User: The target is low molecular weight phosphotyrosine protein phosphatase from Pseudovibrio.

Target sequence: MTMANILFVCVDNSFLSLIAEAYLNKTSMGELRAFSGGPLPREDMPALTKKVLFKNGMEEAGLHPKAWTIFSLPQAPQPDFVISLQPSSLLDKQPIWPGRAAKLNWHICIDDNMPRNIKEATDAFRKIKESIDLALSSKVFSGDSLSWRAAC

Starting minibinder: SFKKLLKDLIKAVEEKFKVKVDEEKAIKFIEESEKSEELEERLKALGPKQAEYGIFDILNYHGFSIPQ

The predicted pose of the binder on its target:
Amino acid sequence: MTMANILFVCVDNSFLSLIAEAYLNKTSMGELRAFSGGPLPREDMPALTKKVLFKNGMEEAGLHPKAWTIFSLPQAPQPDFVISLQPSSLLDKQPIWPGRAAKLNWHICIDDNMPRNIKEATDAFRKIKESIDLALSSKVFSGDSLSWRAAC
Amino acid sequence: SFKKLLKDLIKAVEEKFKVKVDEEKAIKFIEESEKSEELEERLKALGPKQAEYGIFDILNYHGFSIPQ
């Protein structure tokens, strides 16, 4: 069994990608390892992100907005998949990833806007959860490329 | 020195992320790793806050940090 490293990216790494990291690590039960980052990381995790983590049983410990260039450091976890969660062109100029990561684009949000309230944040989390659950059930992150092609 | 930089970063990581790090093993791992000099330059280029996050992710991934 090969553990895959999954890097979720959004522009400021303050909600979508942090929530995706937390949820994947919780639900995959150690078969996969998720991380997150972005090109323009926020100073701190917003209160709204913390609220969504808490409401959904996810720990905020170890989560923080981060520069995606951290994952090009020599000793850093090497991504096998890099998943863009926003359509922003700022996510097109990714660092050169060690290990020739597969790049995926998920359509979680139509624009680059942060959720503005708990209702929007809850809707965004639902979409993240559904996308991750589908990816896991479809074995997108496994070595079975035939399963991936069938889901397309 | 690089060792002093690592010790300072590890202390910051322990405080910020509420973890205990096996400092001696962590520093040994990093110093004995390939491209340890490149890591030093890359950590300096990140700036202190992001270097703390980078060190945390490295140590946590490799099993050198324990939640408190």

All structures and binding changes discussed here are computational predictions, not experimental observations.

What does S36P do in the first round?

Advisor: Predicted affinity decreases sharply. Binder Ser36, in helix 3, only grazes target Gln75, and with proline there the binder cannot be placed reliably. Proline may restrict the backbone unfavorably, since so faint a contact hardly explains the loss.

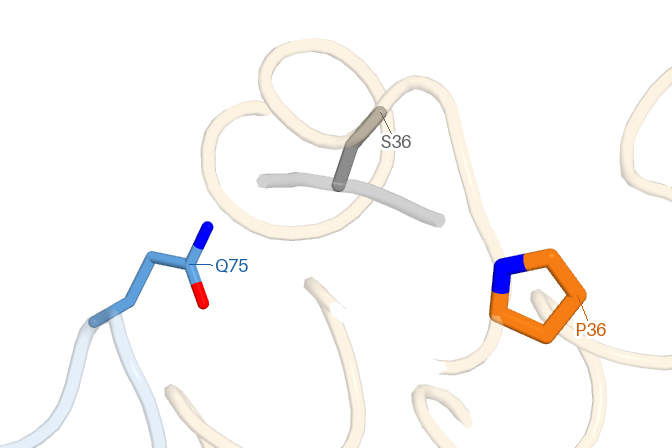
S36P overlaid on the earlier pose near target Gln75, with the old side chain gray, the new one orange and target residues blue. Throughout, dashed lines are the polar contacts of just the one model drawn; only those that persist from model to model count as bonds in the text.

User: What about F17P?

Advisor: This is computed to be highly unfavorable. Binder Phe17 rests against target Gly62 and His64, whereas the variant has no dependable binding position. Proline removes the aromatic ring and probably disrupts helix 1. The starting design remains the current lead.

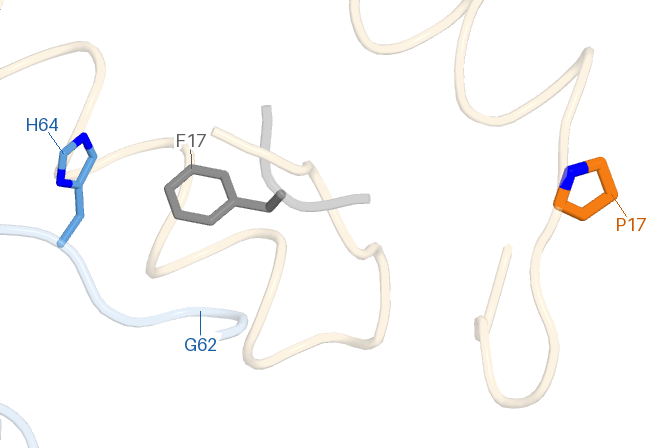
F17P overlaid on the earlier pose, beside target Gly62 and His64.

User: And R42Q?

Advisor: Predicted affinity increases. In helix 3, binder Arg42 hydrogen-bonds to target Ser72 and leans on Leu73; glutamine keeps only the leucine contact. A shorter, neutral side chain may suit that nonpolar neighbor, though the contacts alone do not explain the gain. R42Q is carried forward.

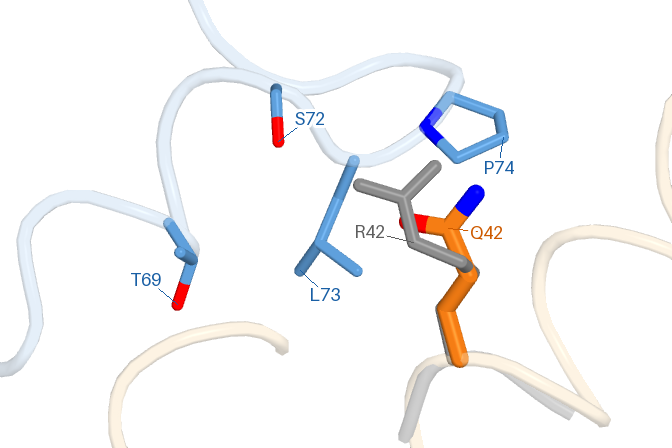
R42Q with target Thr69, Ser72, Leu73 and Pro74.

User: How does E34P fare on that background?

Advisor: It is expected to reduce affinity. Binder Glu34, in a loop, has no persistent target contact in the current lead. Proline's backbone hydrogen-bonds to target Gln75, and binder Glu38 gains contact with target Leu73. These additions leave the decline unexplained.

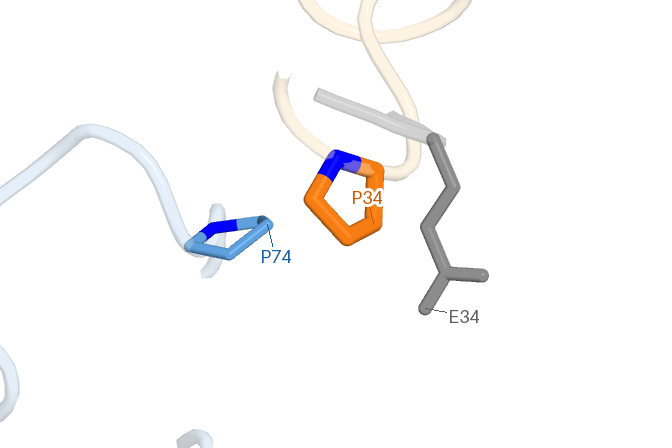
E34P near target Pro74, with the old binder overlaid on the new pose.

User: What if F29D, F56M and I58Y come together?

Advisor: They are predicted to destabilize the complex greatly. Binder Phe29, in helix 2, lies against target Gln75 and bonds to it through its own backbone. In helix 4, binder Phe56 meets target Gly62, and binder Ile58 meets target Gln75 and Ala76. The variant has no trustworthy placement. New charge or crowding could be responsible, but no single edit can be blamed.

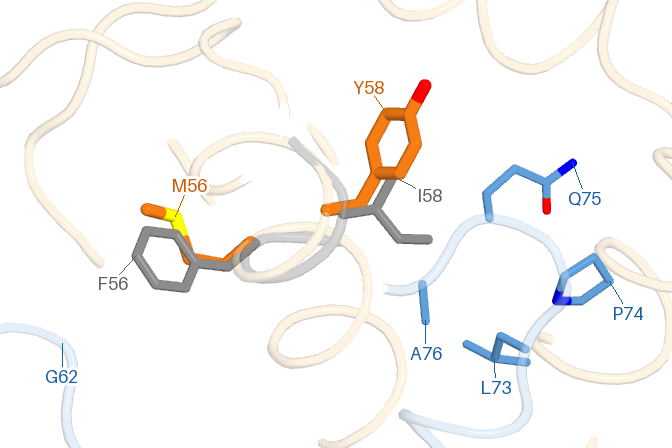
I58Y and F56M with target Gly62, Leu73, Pro74, Gln75 and Ala76.

User: And a round with E38M, K49A and N60Q?

Advisor: That variant is predicted to bind far worse. Alanine removes the salt bridge from binder Lys49, in helix 4, to target Glu43. Binder position 38 loosens its contact with target Pro74, and binder Lys35 loses its own, while position 60 still just brushes target Arg33. New hydrogen bonds to target Gln75 and Ser72 apparently cannot compensate. The lost charge pair is a plausible cause, but is not isolated here.

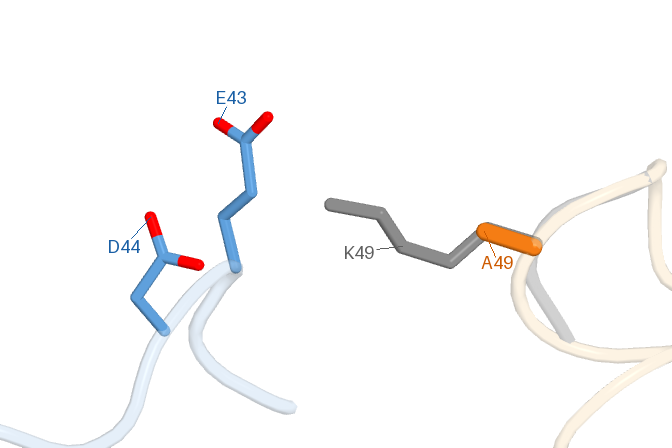
K49A with target Glu43 and Asp44.

User: What does F29K do alone?

Advisor: Predicted affinity decreases steeply. Binder Phe29's packing and backbone hydrogen bond with target Gln75 give way to a glancing contact, although binder Ser33 gains a bond to that residue. The ring probably supplies a broad surface that flexible, charged lysine cannot replace.

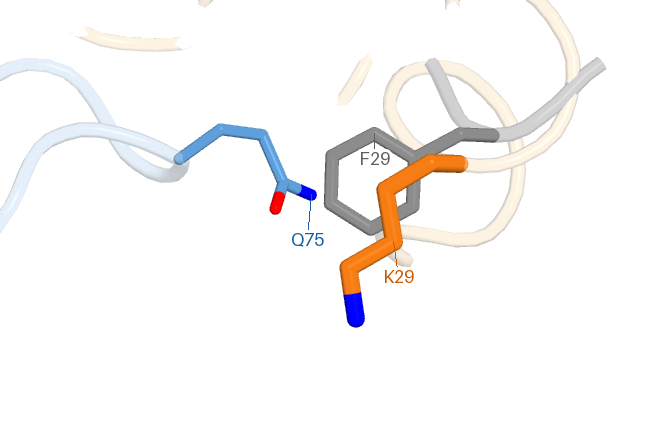
F29K beside target Gln75.

User: How about K49M?

Advisor: It is expected to reduce affinity substantially. Methionine touches target His64 but gives up the salt bridge to Glu43. Elsewhere, the binder gains contacts with target Gly62, Leu63 and Ile70 while losing some with Phe35, Ala67 and Gln75. Together with the alanine-containing variant, this suggests that binder position 49 needs its positive charge.

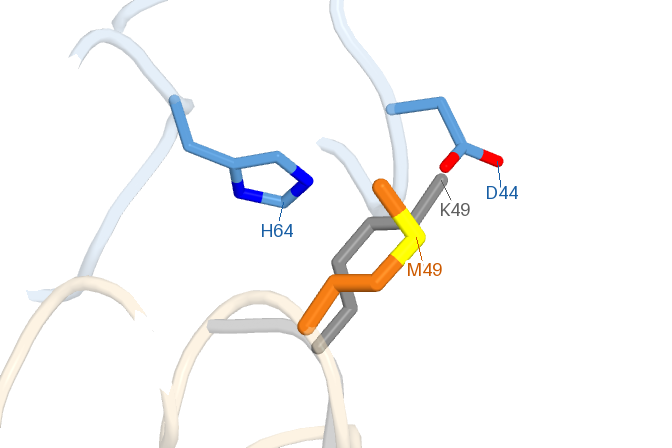
K49M near target Asp44 and His64, with the old binder overlaid on the new pose.

User: What happens with L46Y, F56Y and I58H?

Advisor: The combination is computed to be very unfavorable. Binder Leu46, in helix 3, sits against target Leu73, while binder Phe56 and Ile58 cover target Gly62, Gln75 and Ala76. No reliable arrangement emerges after the edits. These more polar rings may fit poorly, though their separate effects are unknown.

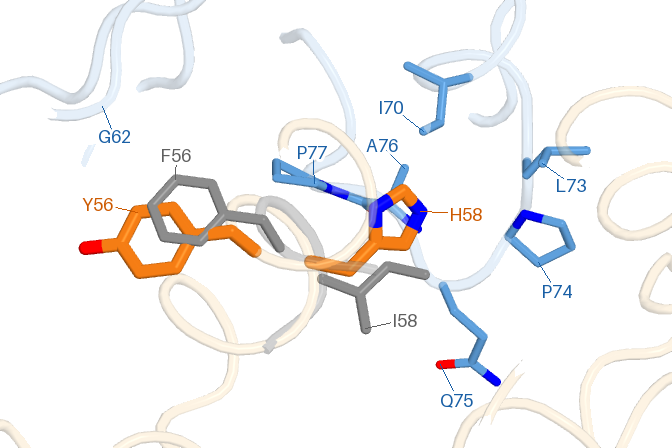
I58H and F56Y with target Gly62, Ile70 and Leu73 through Pro77.

User: And N60W?

Advisor: The design is predicted to bind worse. Binder Asn60, in helix 4, scarcely reaches target Arg33. Tryptophan lies against target Arg33 and Phe35, and the backbone of binder Tyr61 gains a hydrogen bond to that arginine. The added contacts do not account for the loss; accommodating the large ring may carry a cost.

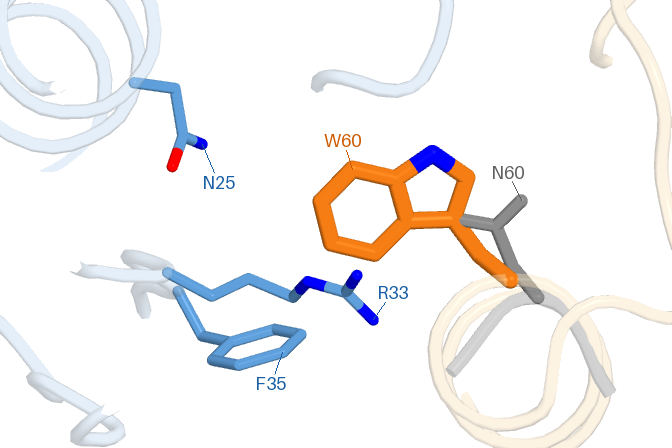
N60W with target Asn25, Arg33 and Phe35.

User: What about H62Y?

Advisor: It is predicted to destabilize the complex severely. Binder His62, in helix 4, hydrogen-bonds to the backbone of target Gln75. Tyrosine merely skims target Gln75, Ala76 and Pro77, and binder Lys35 loses contact with target Pro74. The longer side chain probably cannot reproduce histidine's bonding geometry.

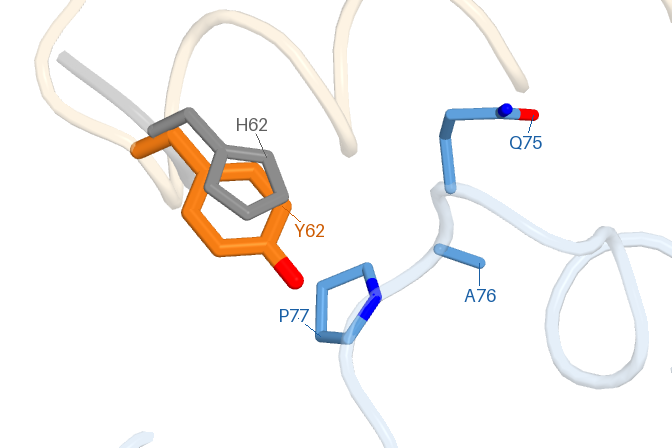
H62Y with target Gln75, Ala76 and Pro77.

User: How does E38V compare?

Advisor: Predicted affinity decreases. Binder Glu38, in helix 3, rests on target Pro74, which valine hardly reaches, although binder Leu46 gains contact with target Ile70. Valine's short, branched shape may suit neither this contact nor the helix. Length alone seems insufficient, since methionine also made little contact in the earlier combination.

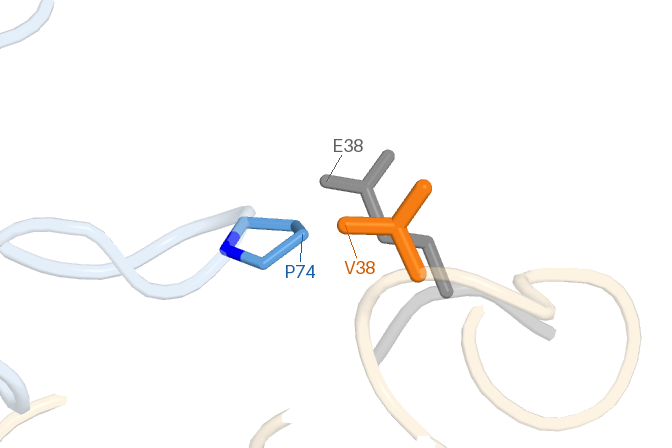
E38V beside target Pro74.

User: What comes of E31L, D57I and Y61K together?

Advisor: They are expected to enhance affinity, and all three join R42Q in the current lead. Binder position 31, in helix 2, makes no lasting target contact before or after. In helix 4, binder Asp57 touches target Phe71, while isoleucine also reaches Lys66 and Pro77, plausibly a better match for that largely nonpolar surface.

Binder Tyr61 hydrogen-bonds to target Asn5 and contacts Arg33, Phe35 and Pro77. Lysine keeps the Pro77 contact and bonds to the backbone of target Ala76 instead. Other binder contacts form with target Ile70, Leu73 and Gln75, while binder Phe56 leaves target Gly62. This round alone cannot apportion credit.

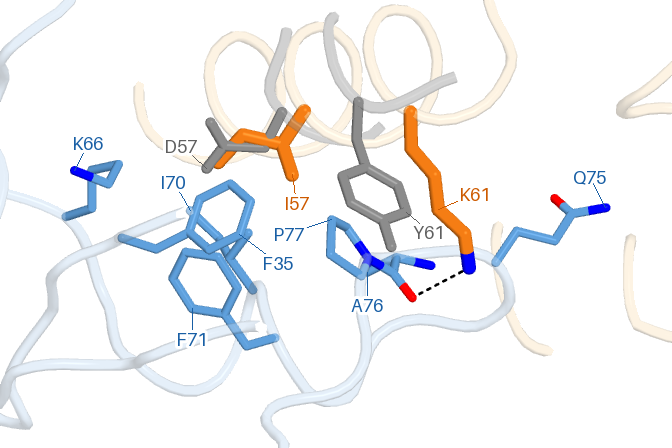
Y61K and D57I with target residues including Phe35, Lys66, Phe71, Ala76 and Pro77.

User: What does G54A do from there?

Advisor: Predicted affinity is essentially unchanged. Binder Gly54, in helix 4, lightly brushes target Ile70 and Leu73. Alanine settles against Ile70, but binder Leu46 and Ile58 lose contact with target Leu73, so the effects may cancel. Glycine stays.

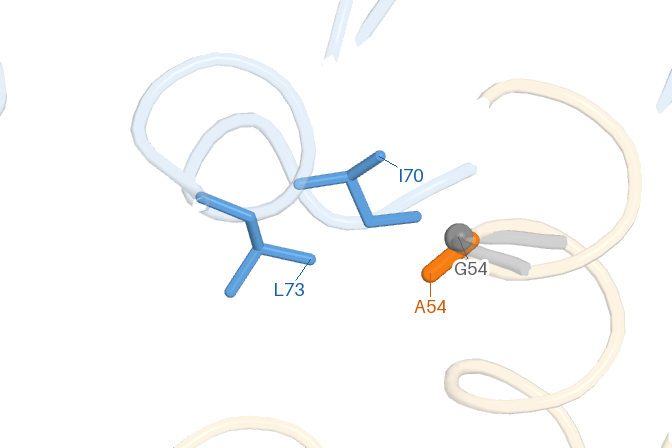
G54A with target Ile70 and Leu73.

User: And K61Y?

Advisor: Restoring tyrosine is predicted to stabilize the complex, and the edit is kept. Binder position 61 trades its bond to target Ala76 for one to Asn5, and its backbone bonds to target Arg33. It also lies against target Arg33, Phe35 and Pro77, a patch that seems to suit a ring with a polar tip. The earlier gain therefore probably came from D57I, E31L or both, despite Y61K.

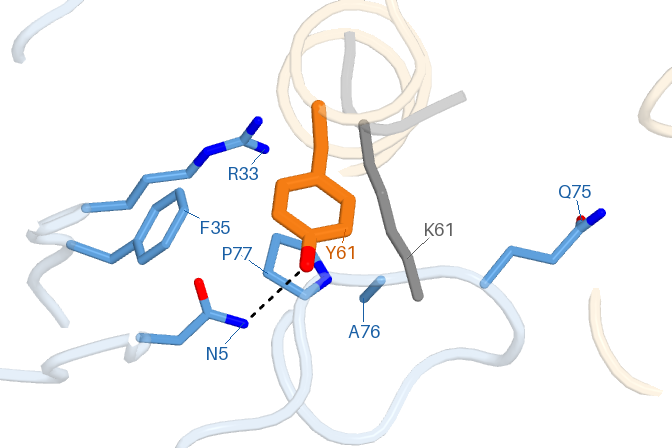
K61Y with target residues including Asn5, Arg33, Phe35, Ala76 and Pro77.

User: What about Q50E?

Advisor: This edit is computed to be unfavorable. Binder Gln50, in helix 4, contacts target Lys66 and Ala67 and hydrogen-bonds to the latter's backbone. Glutamate only grazes target Ala67 and Ile70, perhaps because it cannot donate a hydrogen bond as the amide can. The binder gains contacts around target Gly62 to His64, but its Lys49 loses a bond to target Glu43's backbone, and its Tyr61 no longer rests on target Arg33.

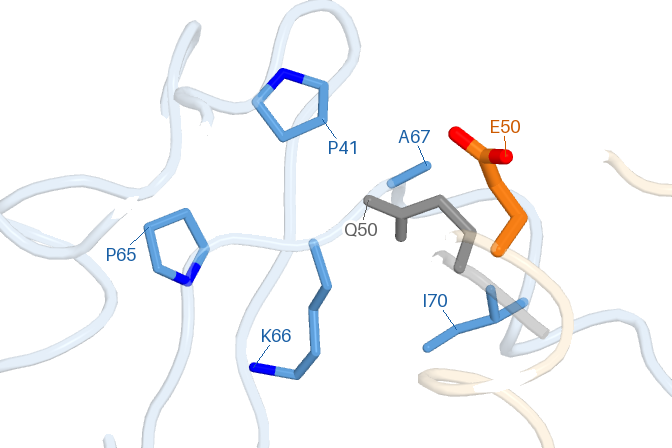
Q50E with target Pro41, Pro65, Lys66, Ala67 and Ile70.

User: Which design is best overall?

Advisor: The one carrying E31L, R42Q and D57I, which is predicted to bind far better than the start and has a confidently modelled interface.

Final sequence: SFKKLLKDLIKAVEEKFKVKVDEEKAIKFILESEKSEELEEQLKALGPKQAEYGIFIILNYHGFSIPQ

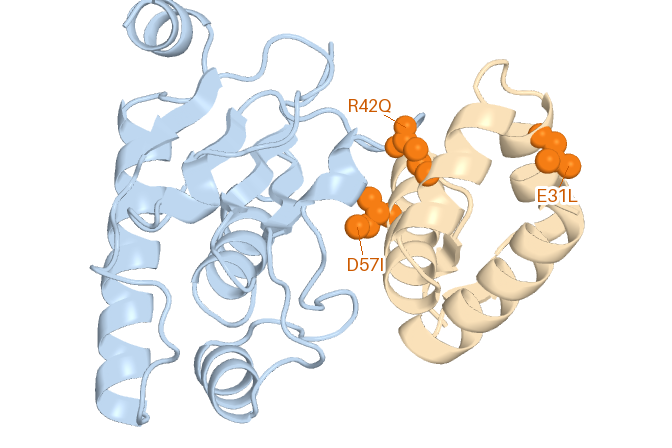
The whole final complex, with the target pale blue, the binder pale orange and side chains that differ from the start as orange spheres.

User: What does this target want from a binder?

Advisor: The predictions favor an interface carried by binder helix 4, with well-placed polar groups. These are a positive Lys49 facing target Glu43 and Asp44, an amide at position 50 for the backbone of target Ala67, and histidine at 62 for the backbone of target Gln75. Tyrosine is preferred to lysine at 61, beside target Asn5, Arg33, Phe35 and Pro77. Nonpolar binder Ile57 and Ile58 appear to suit target Phe71, Leu73, Ala76 and Pro77, although neither position was edited alone.

Around that helix, the predictions favor keeping the binder's aromatic Phe17 and Phe29, its Glu38 against target Pro74, and neutral Gln42 beside target Leu73. They argue against proline at binder positions 17, 34 and 36, charge at 29, an uncharged residue at 49, glutamate at 50, tryptophan at 60 and tyrosine at 62. Extra contacts alone do not ensure higher predicted affinity.